# Editing a nanobody against a helix-turn-helix protein

The target was a DNA-binding helix-turn-helix protein from Leifsonia aquatica.

Target sequence: MARTALTDDERAVGVRLGEALRQRRGIAQLSREGVARDAHISVETLRKAEQGHSPAISFLVLHRICRTLGLSLDALAQTLTEPVEDID

Starting nanobody, numbered sequentially rather than by an antibody scheme: QVQLVESGGGLVQPRGSLRLSCAASGFTFSEAVMSWYRQAPGKEREMVSTISPSGRLTNYSDSVKGRFTISRDNAKNTVYLHMNSLKPEDTAVYYCNANTDNEQPWGQGTQVTVSS

Folding the sequences together gives this model.
Amino acid sequence: MARTALTDDERAVGVRLGEALRQRRGIAQLSREGVARDAHISVETLRKAEQGHSPAISFLVLHRICRTLGLSLDALAQTLTEPVEDID
Amino acid sequence: QVQLVESGGGLVQPRGSLRLSCAASGFTFSEAVMSWYRQAPGKEREMVSTISPSGRLTNYSDSVKGRFTISRDNAKNTVYLHMNSLKPEDTAVYYCNANTDNEQPWGQGTQVTVSS
């Protein structure tokens, strides 16, 4: 089965990721243009990620963005994943 | 035990220069975005400048562009604000701020007064 559109799960992950990146950049008071340049990506790539449209963003790209924003990948991952619940 | 200690404030004549320092401890300084904010009497705290963990990316408020320079020395865990061409409207308490994973700690502030 070929996909041409995001699933609901992929869309939810993209939204969480985008919110985390946008919030951290806002707190850091760094421009989108500057962060994109320092992370060696296009401004459009960063804009799409912040808008929630990049749930499958590559690890390397995500790492570059997070380094520029001072956000650890571990902290980001905690906001993206649901807790594993114990089952009796 | 995150600590940020600002120093270097004081009284200076218009068009003078001043260098502020902020010594940091209790976190991984080289991984944090560092910022300077200021608050004048009766005004809200405002961003002055920010610097990325590597020091390669900086940002400035429009009111200080071209006059102030932020820098950092990750070996000394210190961020600086070099202030040139000072004006009376630069009079404020200047605060150092770190943006870490868990906290956005603030220093106690250092007073800068520019008088005629």

Every structure and outcome here was computed, so each verdict rests on a prediction rather than an assay.

## 1. Ser52→Ala

Next to the starting design, the Ser52→Ala variant was predicted to bind the target better. In the binder's CDR2, Ser52 had only grazed the target's Thr68, and alanine made similarly light contact with Leu30, Asp38 and Thr68. Nearby, binder Ser54 gained a hydrogen bond to target Asp38, and binder Leu57 settled against that same residue.

Removing a hydroxyl from a partly nonpolar spot may have let the loop seat more snugly. This variant became the template, the best design so far and the base for further edits.

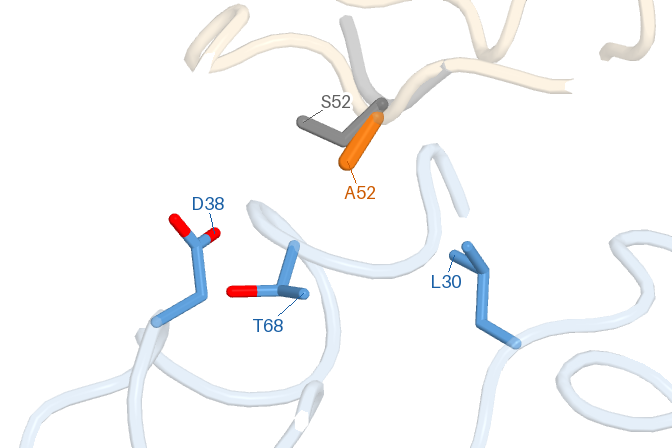
Ser52→Ala, with the old side chain in gray, the new one in orange, and target Leu30, Asp38 and Thr68 in blue. In every panel, a dashed line is a polar contact in that particular model; the description keeps to bonds found in a majority of the models.

## 2. Leu57→Tyr

When introduced into the template, Leu57→Tyr severely impaired predicted binding. The CDR2 leucine had rested on the target's loop residue Leu30 and on Gly34, Val35 and Asp38 in the adjoining helix. Tyrosine kept most of these contacts and hydrogen-bonded to the side chain and backbone of target Ser31, but lost Val35.

A long, flat ring probably fitted this patch less well than a branched aliphatic group, and the new polar contacts did not compensate. Leu57 stayed.

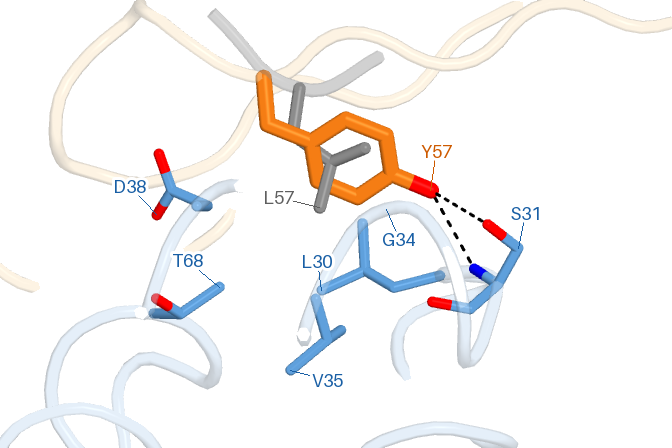
Leu57→Tyr beside target Leu30, Ser31, Gly34, Val35 and Asp38.

## 3. Gln104→Tyr

In the Gln104→Tyr variant, modelled binding was stronger than in the template. The CDR3 glutamine had brushed target Ile27, whereas tyrosine held no consistent contact with the target, so the contacts did not explain the gain. Tyr104 joined Ala52 in the template.

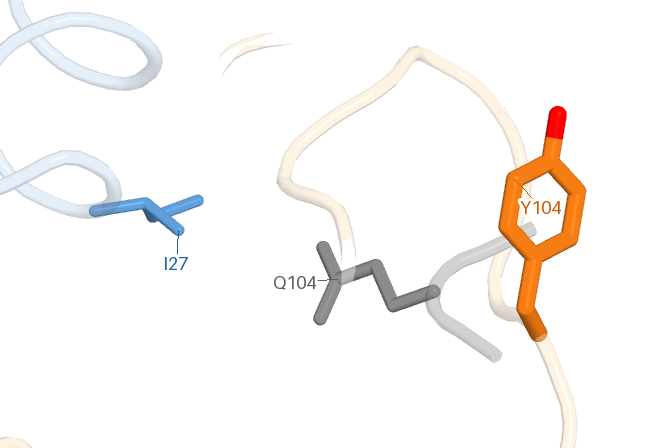
Gln104→Tyr, shown with target Ile27.

## 4. Asn102→Trp

Asn102→Trp left the nanobody an about equally good binder in the prediction. Asparagine at this CDR3 position had made no lasting contact, while tryptophan lay against the target's Ala20, Arg24, Leu71 and Thr79. The backbone of binder Asp101 also gained hydrogen bonds to target Arg24 and the backbone of Gly70, and binder Tyr104 met target Ile27.

A large indole ring can cover much surface, yet here the broader interface brought no clear benefit. The edit was not kept.

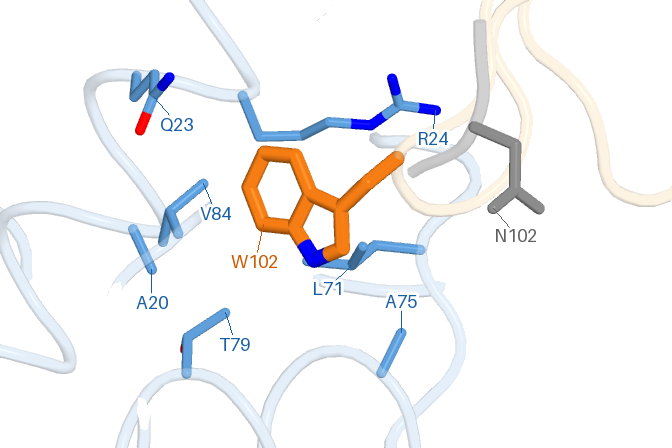
Asn102→Trp among target Ala20, Arg24, Leu71 and Thr79, with the old binder laid onto the new pose.

## 5. Asp101→Asn

Binding was computed for Asp101→Asn, which neither clearly helped nor hurt. In the template, this CDR3 aspartate only skimmed the target's Arg24, Leu71, Ser72 and Ala75. Asparagine, similar in shape but uncharged, leaned on target Ile27 instead.

The negative charge seemed to add little in this template, despite the target arginine close by. Asp101 remained.

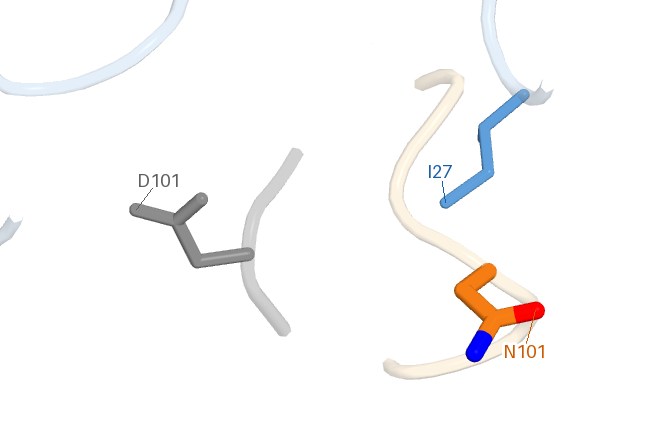
Asp101→Asn near target Ile27, with the old binder laid onto the new pose.

## 6. Thr50→Ala

In terms of predicted binding, Thr50→Ala was neither a real gain nor a loss. The CDR2 threonine had hydrogen-bonded to the backbone of target Ala28 and pressed against Gln29 and Leu30. Alanine, lacking the hydroxyl, simply rested on Ala28.

Elsewhere, binder Met47 gained contact with target Ala28, binder Asn59 packed against target Gln29, and binder Asp101 formed a salt bridge with target Arg24. These adjustments may have offset the loss, or the hydrogen bond may have been worth little. The template kept Thr50.

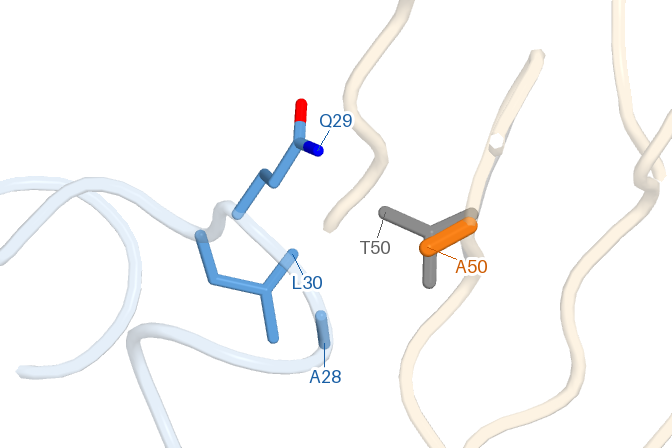
Thr50→Ala beside target Ala28, Gln29 and Leu30.

## 7. Thr50→Tyr, Pro53→Ser and Asn59→Tyr

Next to the template, the variant carrying Thr50→Tyr, Pro53→Ser and Asn59→Tyr was predicted to bind far worse. In CDR2, Thr50 and Asn59 had hydrogen-bonded to the target backbone at Ala28 and Gln29, respectively, and Pro53 had sat against target Thr68.

The variant could not be placed reliably on the target, so its contacts were unknown. Bulky rings so near the target backbone may have crowded the interface, but no single edit could be blamed. All three were dropped.

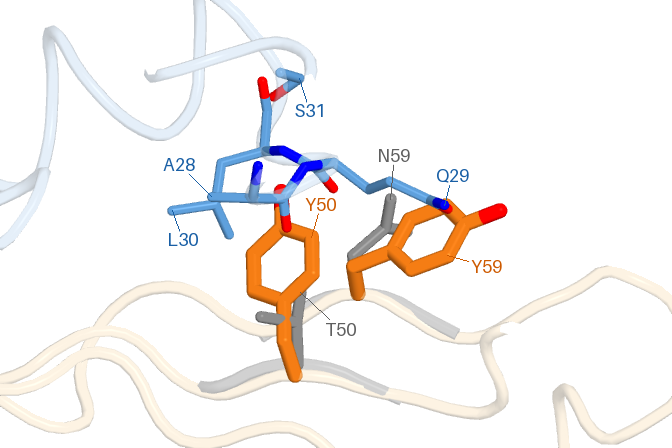
Thr50→Tyr and Asn59→Tyr near target Ala28, Gln29, Leu30 and Ser31, with the variant laid onto the earlier design's pose.

## 8. Ser54→Arg

Placed in the template's CDR2, Ser54→Arg impaired modelled binding. Serine had offered a hydrogen bond to target Asp38. Arginine formed a salt bridge with that aspartate and a hydrogen bond to its backbone, but also lay against the target's Arg67.

Repulsion between the positive charges, along with the cost of immobilizing a long side chain, plausibly outweighed the salt bridge. Ser54 was retained.

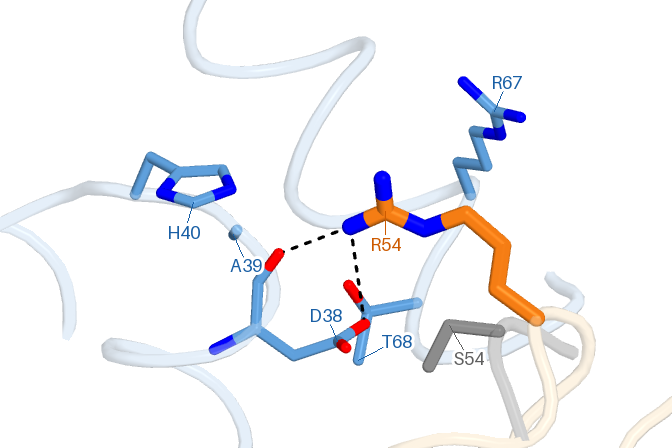
Ser54→Arg among target Asp38, His40, Arg67 and Thr68.

## 9. Ala52→Asn

In the Ala52→Asn variant, the predicted hold on the target was weaker than in the template. Where alanine had lightly touched target Leu30, Asp38 and Thr68, asparagine hydrogen-bonded to Asp38 and the backbone of Thr68.

However, binder Val33 lost its packing on target Leu69, binder Pro53 came off target Thr68, and binder Ser54 lost its bond to target Asp38. The larger side chain apparently made its own contacts by displacing others. Ala52 stayed.

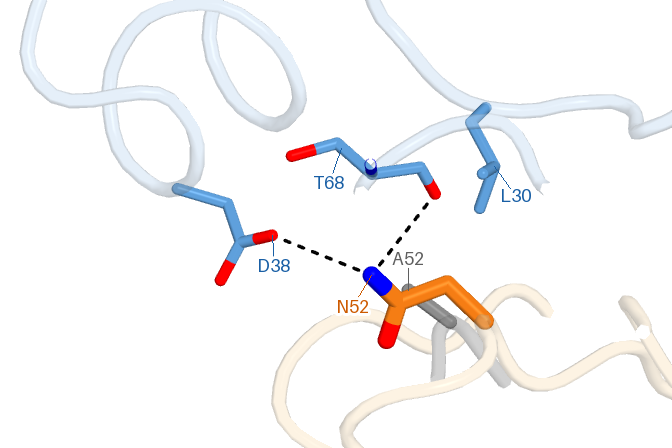
Ala52→Asn with target Leu30, Asp38 and Thr68.

## 10. Asn99→Gln, Thr100→Arg and Asn102→Trp

Together, Asn99→Gln, Thr100→Arg and Asn102→Trp made the nanobody a stronger predicted binder. Within CDR3, Gln99 preserved the asparagine's backbone hydrogen bond to target Arg24 and its packing on Ile27. Arg100 grazed target Arg24, as threonine had, and also Gly70. Trp102 replaced an unengaged residue, covering target Ala20, Arg24, Leu71 and Thr79 and hydrogen-bonding to the backbone of Ala75.

The backbone of binder Asp101 gained hydrogen bonds to target Arg24 and Gly70, and framework Tyr37 gained one to target Gln29. Tryptophan alone had made no clear difference in variant 4, so the gain seemed to need at least one of the other edits, with or without its help. All three entered the template.

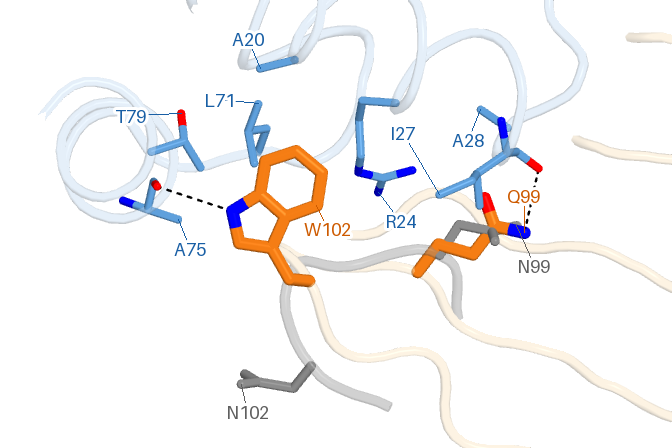
Asn99→Gln and Asn102→Trp with target Ala20, Arg24, Ile27, Leu71, Ala75 and Thr79.

## 11. Leu57→Arg

Binding was modelled for Leu57→Arg, and the edit hurt it. Arginine kept the leucine's contacts with target Gly34 and Asp38, but gave up Leu30 and Val35 and came up against the positively charged Arg37. Binder Tyr37 also lost its hydrogen bond to target Gln29.

As with tyrosine at this position, the loss of a close aliphatic fit was a likely cause, here perhaps compounded by charge repulsion. The template was unchanged.

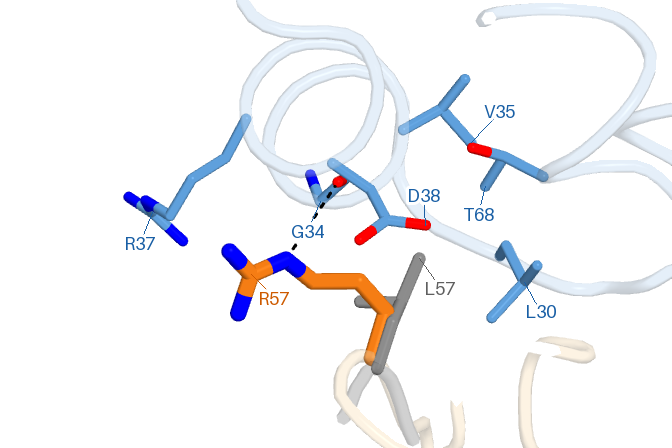
Leu57→Arg beside target Leu30, Gly34, Val35, Arg37 and Asp38.

## 12. Ser54→Leu

For expected binding, Ser54→Leu was roughly level with the template. The serine's hydrogen bond to target Asp38 disappeared, and leucine made only glancing contact with that residue.

The bond therefore appeared dispensable. This also suggested that arginine's trouble in variant 8 came from its charge or reach, since a moderately larger neutral residue was tolerated. Ser54 remained.

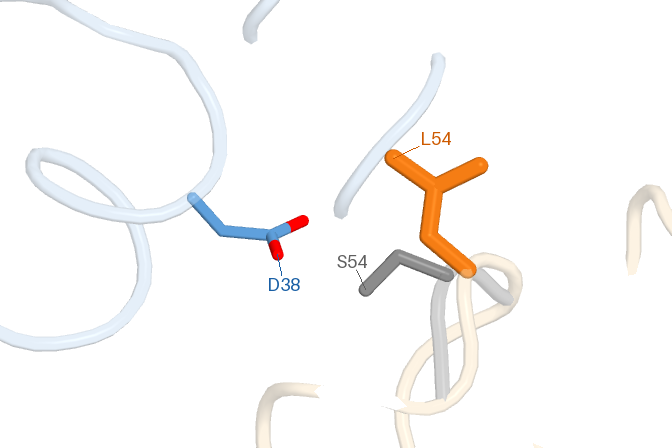
Ser54→Leu next to target Asp38.

## 13. Trp102→Tyr

Compared with the template, the Trp102→Tyr variant was predicted to bind about equally well. The smaller ring lay on target Leu71, Ala75 and Thr79, without the tryptophan's packing on Ala20 and Arg24 or its hydrogen bond to the Ala75 backbone. Meanwhile, binder Tyr104 gained a hydrogen bond to target Arg24.

Either aromatic residue seemed able to occupy this largely nonpolar patch. The template kept Trp102.

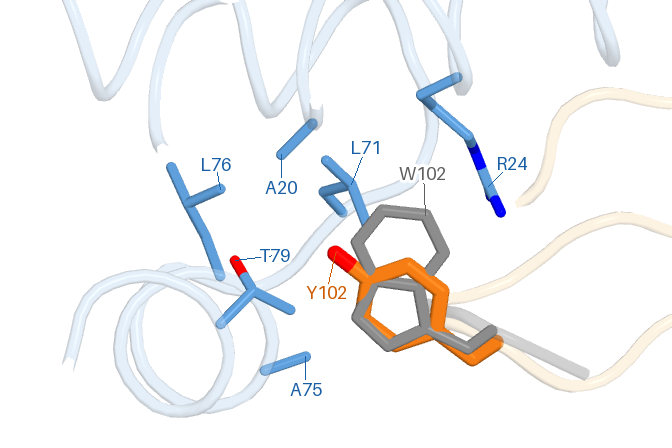
Trp102→Tyr among target Ala20, Arg24, Leu71, Ala75 and Thr79.

## 14. Tyr104→Phe

When introduced into the template, Tyr104→Phe had no clear effect on computed binding. Tyr104 by now rested on target Ile27, and phenylalanine did the same. Binder Trp102 gained contact with target Gln23 while losing its hydrogen bond to the Ala75 backbone.

The two side chains differ only by a hydroxyl, so any benefit at position 104 probably came from the ring. Tyr104 stayed.

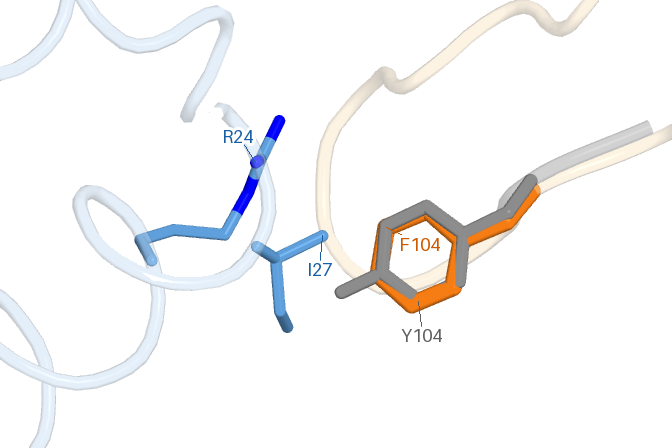
Tyr104→Phe with target Arg24 and Ile27.

## 15. Thr50→Val

In the Thr50→Val variant, predicted binding was about as strong as in the template. Valine, with a methyl in place of the hydroxyl, kept the packing on target Leu30 but could not hydrogen-bond to the Ala28 backbone. Binder Val33 lost contact with target Ala28, and binder Gln99 gained a hydrogen bond to target Arg24.

Like alanine earlier, valine indicated that this position could do without its hydroxyl. The edit was not carried forward.

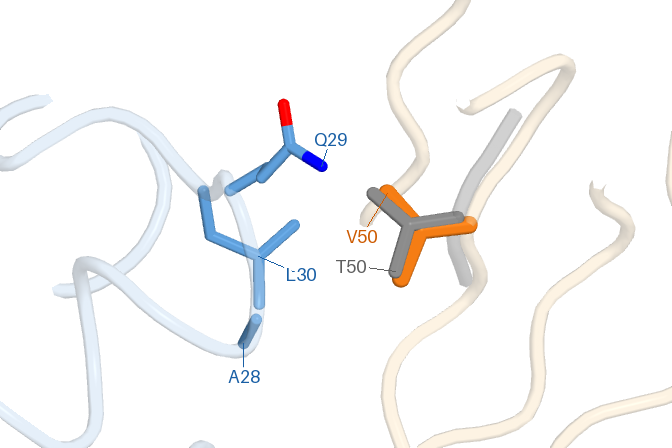
Thr50→Val beside target Ala28, Gln29 and Leu30.

## 16. Ala52→Arg

Ala52→Arg left the nanobody a far weaker binder in the prediction. In place of alanine's faint contacts, arginine pressed on target Asp38 and Thr68 and formed a salt bridge with the aspartate. Binder Pro53 lost its packing on target Thr68, while binder Ser54 and Tyr37 lost their hydrogen bonds to target Asp38 and Gln29, respectively.

This echoed the asparagine result and suggested a space too tight for a large residue, even one of complementary charge. Ala52 was retained.

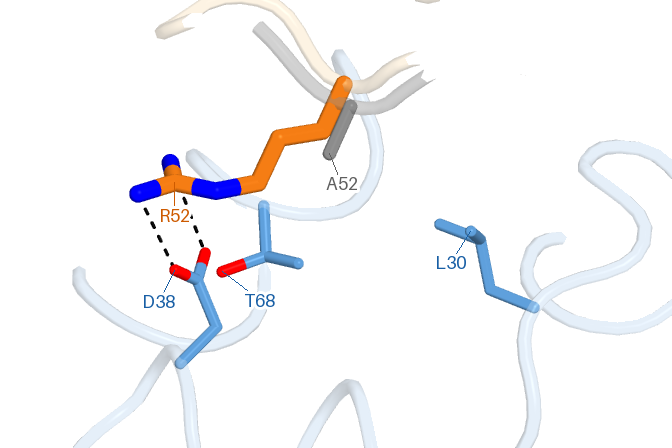
Ala52→Arg with target Leu30, Asp38 and Thr68.

## 17. Ala52→Ser, Pro53→Ser and Leu57→Asp

Binding was computed for Ala52→Ser, Pro53→Ser and Leu57→Asp, which together hurt it badly. Ser52 made the same light contacts as alanine. Ser53 traded the proline's packing on target Thr68 for a hydrogen bond to the backbone of Arg67. Asp57 kept only target Gly34 from the leucine's patch, and binder Tyr37 lost its bond to target Gln29.

A short, charged residue probably suited the nonpolar patch poorly, and Ser52 reversed an earlier gain, but the three effects could not be separated. None of the edits was kept.

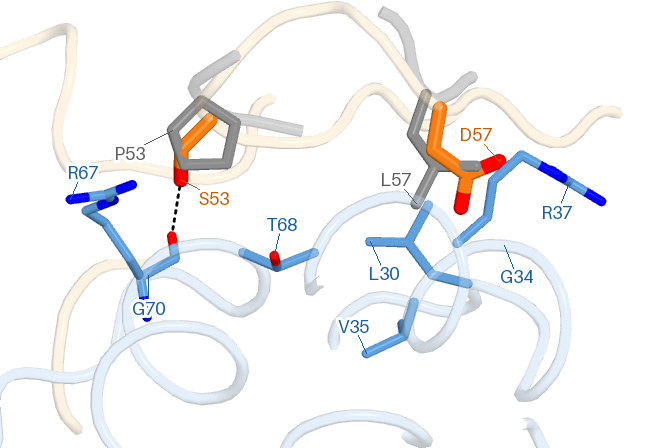
Leu57→Asp and Pro53→Ser with target Leu30, Gly34, Val35, Arg67 and Thr68.

## 18. Thr58→Met

In terms of modelled binding, Thr58→Met was neither a clear step forward nor a step back. Both threonine and methionine at this CDR2 position only skirted target Leu30, so the side chain probably lay too far toward the edge of the interface to matter. Thr58 stayed.

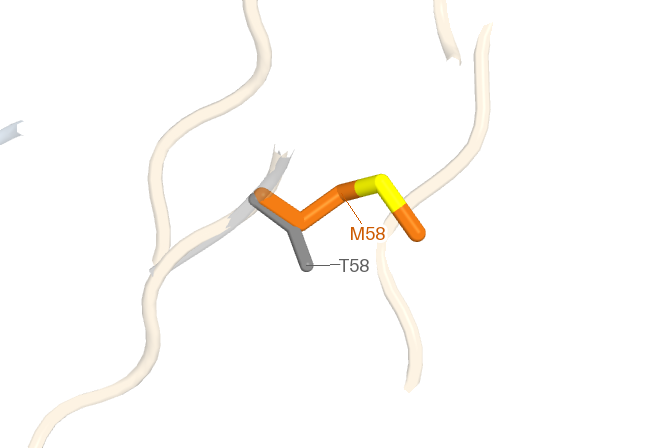
Thr58→Met, with no target residue close enough to be drawn.

## The final design and what the target favors

The best design overall was variant 10, carrying Ser52→Ala, Asn99→Gln, Thr100→Arg, Asn102→Trp and Gln104→Tyr. It was predicted to bind far better than the starting nanobody, with a confidently modelled interface.

Final sequence: QVQLVESGGGLVQPRGSLRLSCAASGFTFSEAVMSWYRQAPGKEREMVSTIAPSGRLTNYSDSVKGRFTISRDNAKNTVYLHMNSLKPEDTAVYYCNAQRDWEYPWGQGTQVTVSS

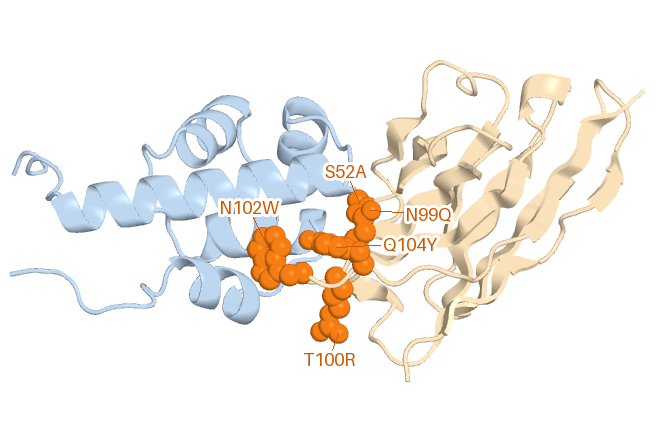
The whole final complex, with the target in pale blue, the binder in pale orange, and the side chains that differ from the start as orange spheres.

In this model, CDR2 engaged the target from Ala28 to Asp38 and at Thr68, including a salt bridge from binder Arg56 to target Asp38 and a hydrogen bond from binder Asn59 to the target's Gln29 backbone. Val33 of CDR1 rested on target Ala28 and Leu69, while framework Tyr37 and Met47 met target Gln29. CDR3 residues 99, 101, 102 and 104 covered the target helix bearing Arg24 and Ile27 and the stretch from Gly70 to Thr79.

In CDR3, the predictions favored an aromatic ring at 104, with tyrosine and phenylalanine serving alike. They also favored Gln99, Arg100 and Trp102 as a set, within which tyrosine could stand in at 102. In CDR2, they favored a tiny nonpolar alanine at 52 and an aliphatic leucine at 57 against target Leu30 and Val35. Position 50 accepted threonine, alanine or valine, 54 accepted serine or leucine, and 58 accepted threonine or methionine. Pro53 and Asn59 were changed only in combinations that fared poorly, so keeping them was the cautious choice.

The predictions disfavored larger residues at 52, aromatic or charged replacements at 57, and arginines that reached the target's Arg37 or Arg67. Around target Asp38, they favored preserving the close fit of CDR2 over adding a hydrogen bond or salt bridge at its expense.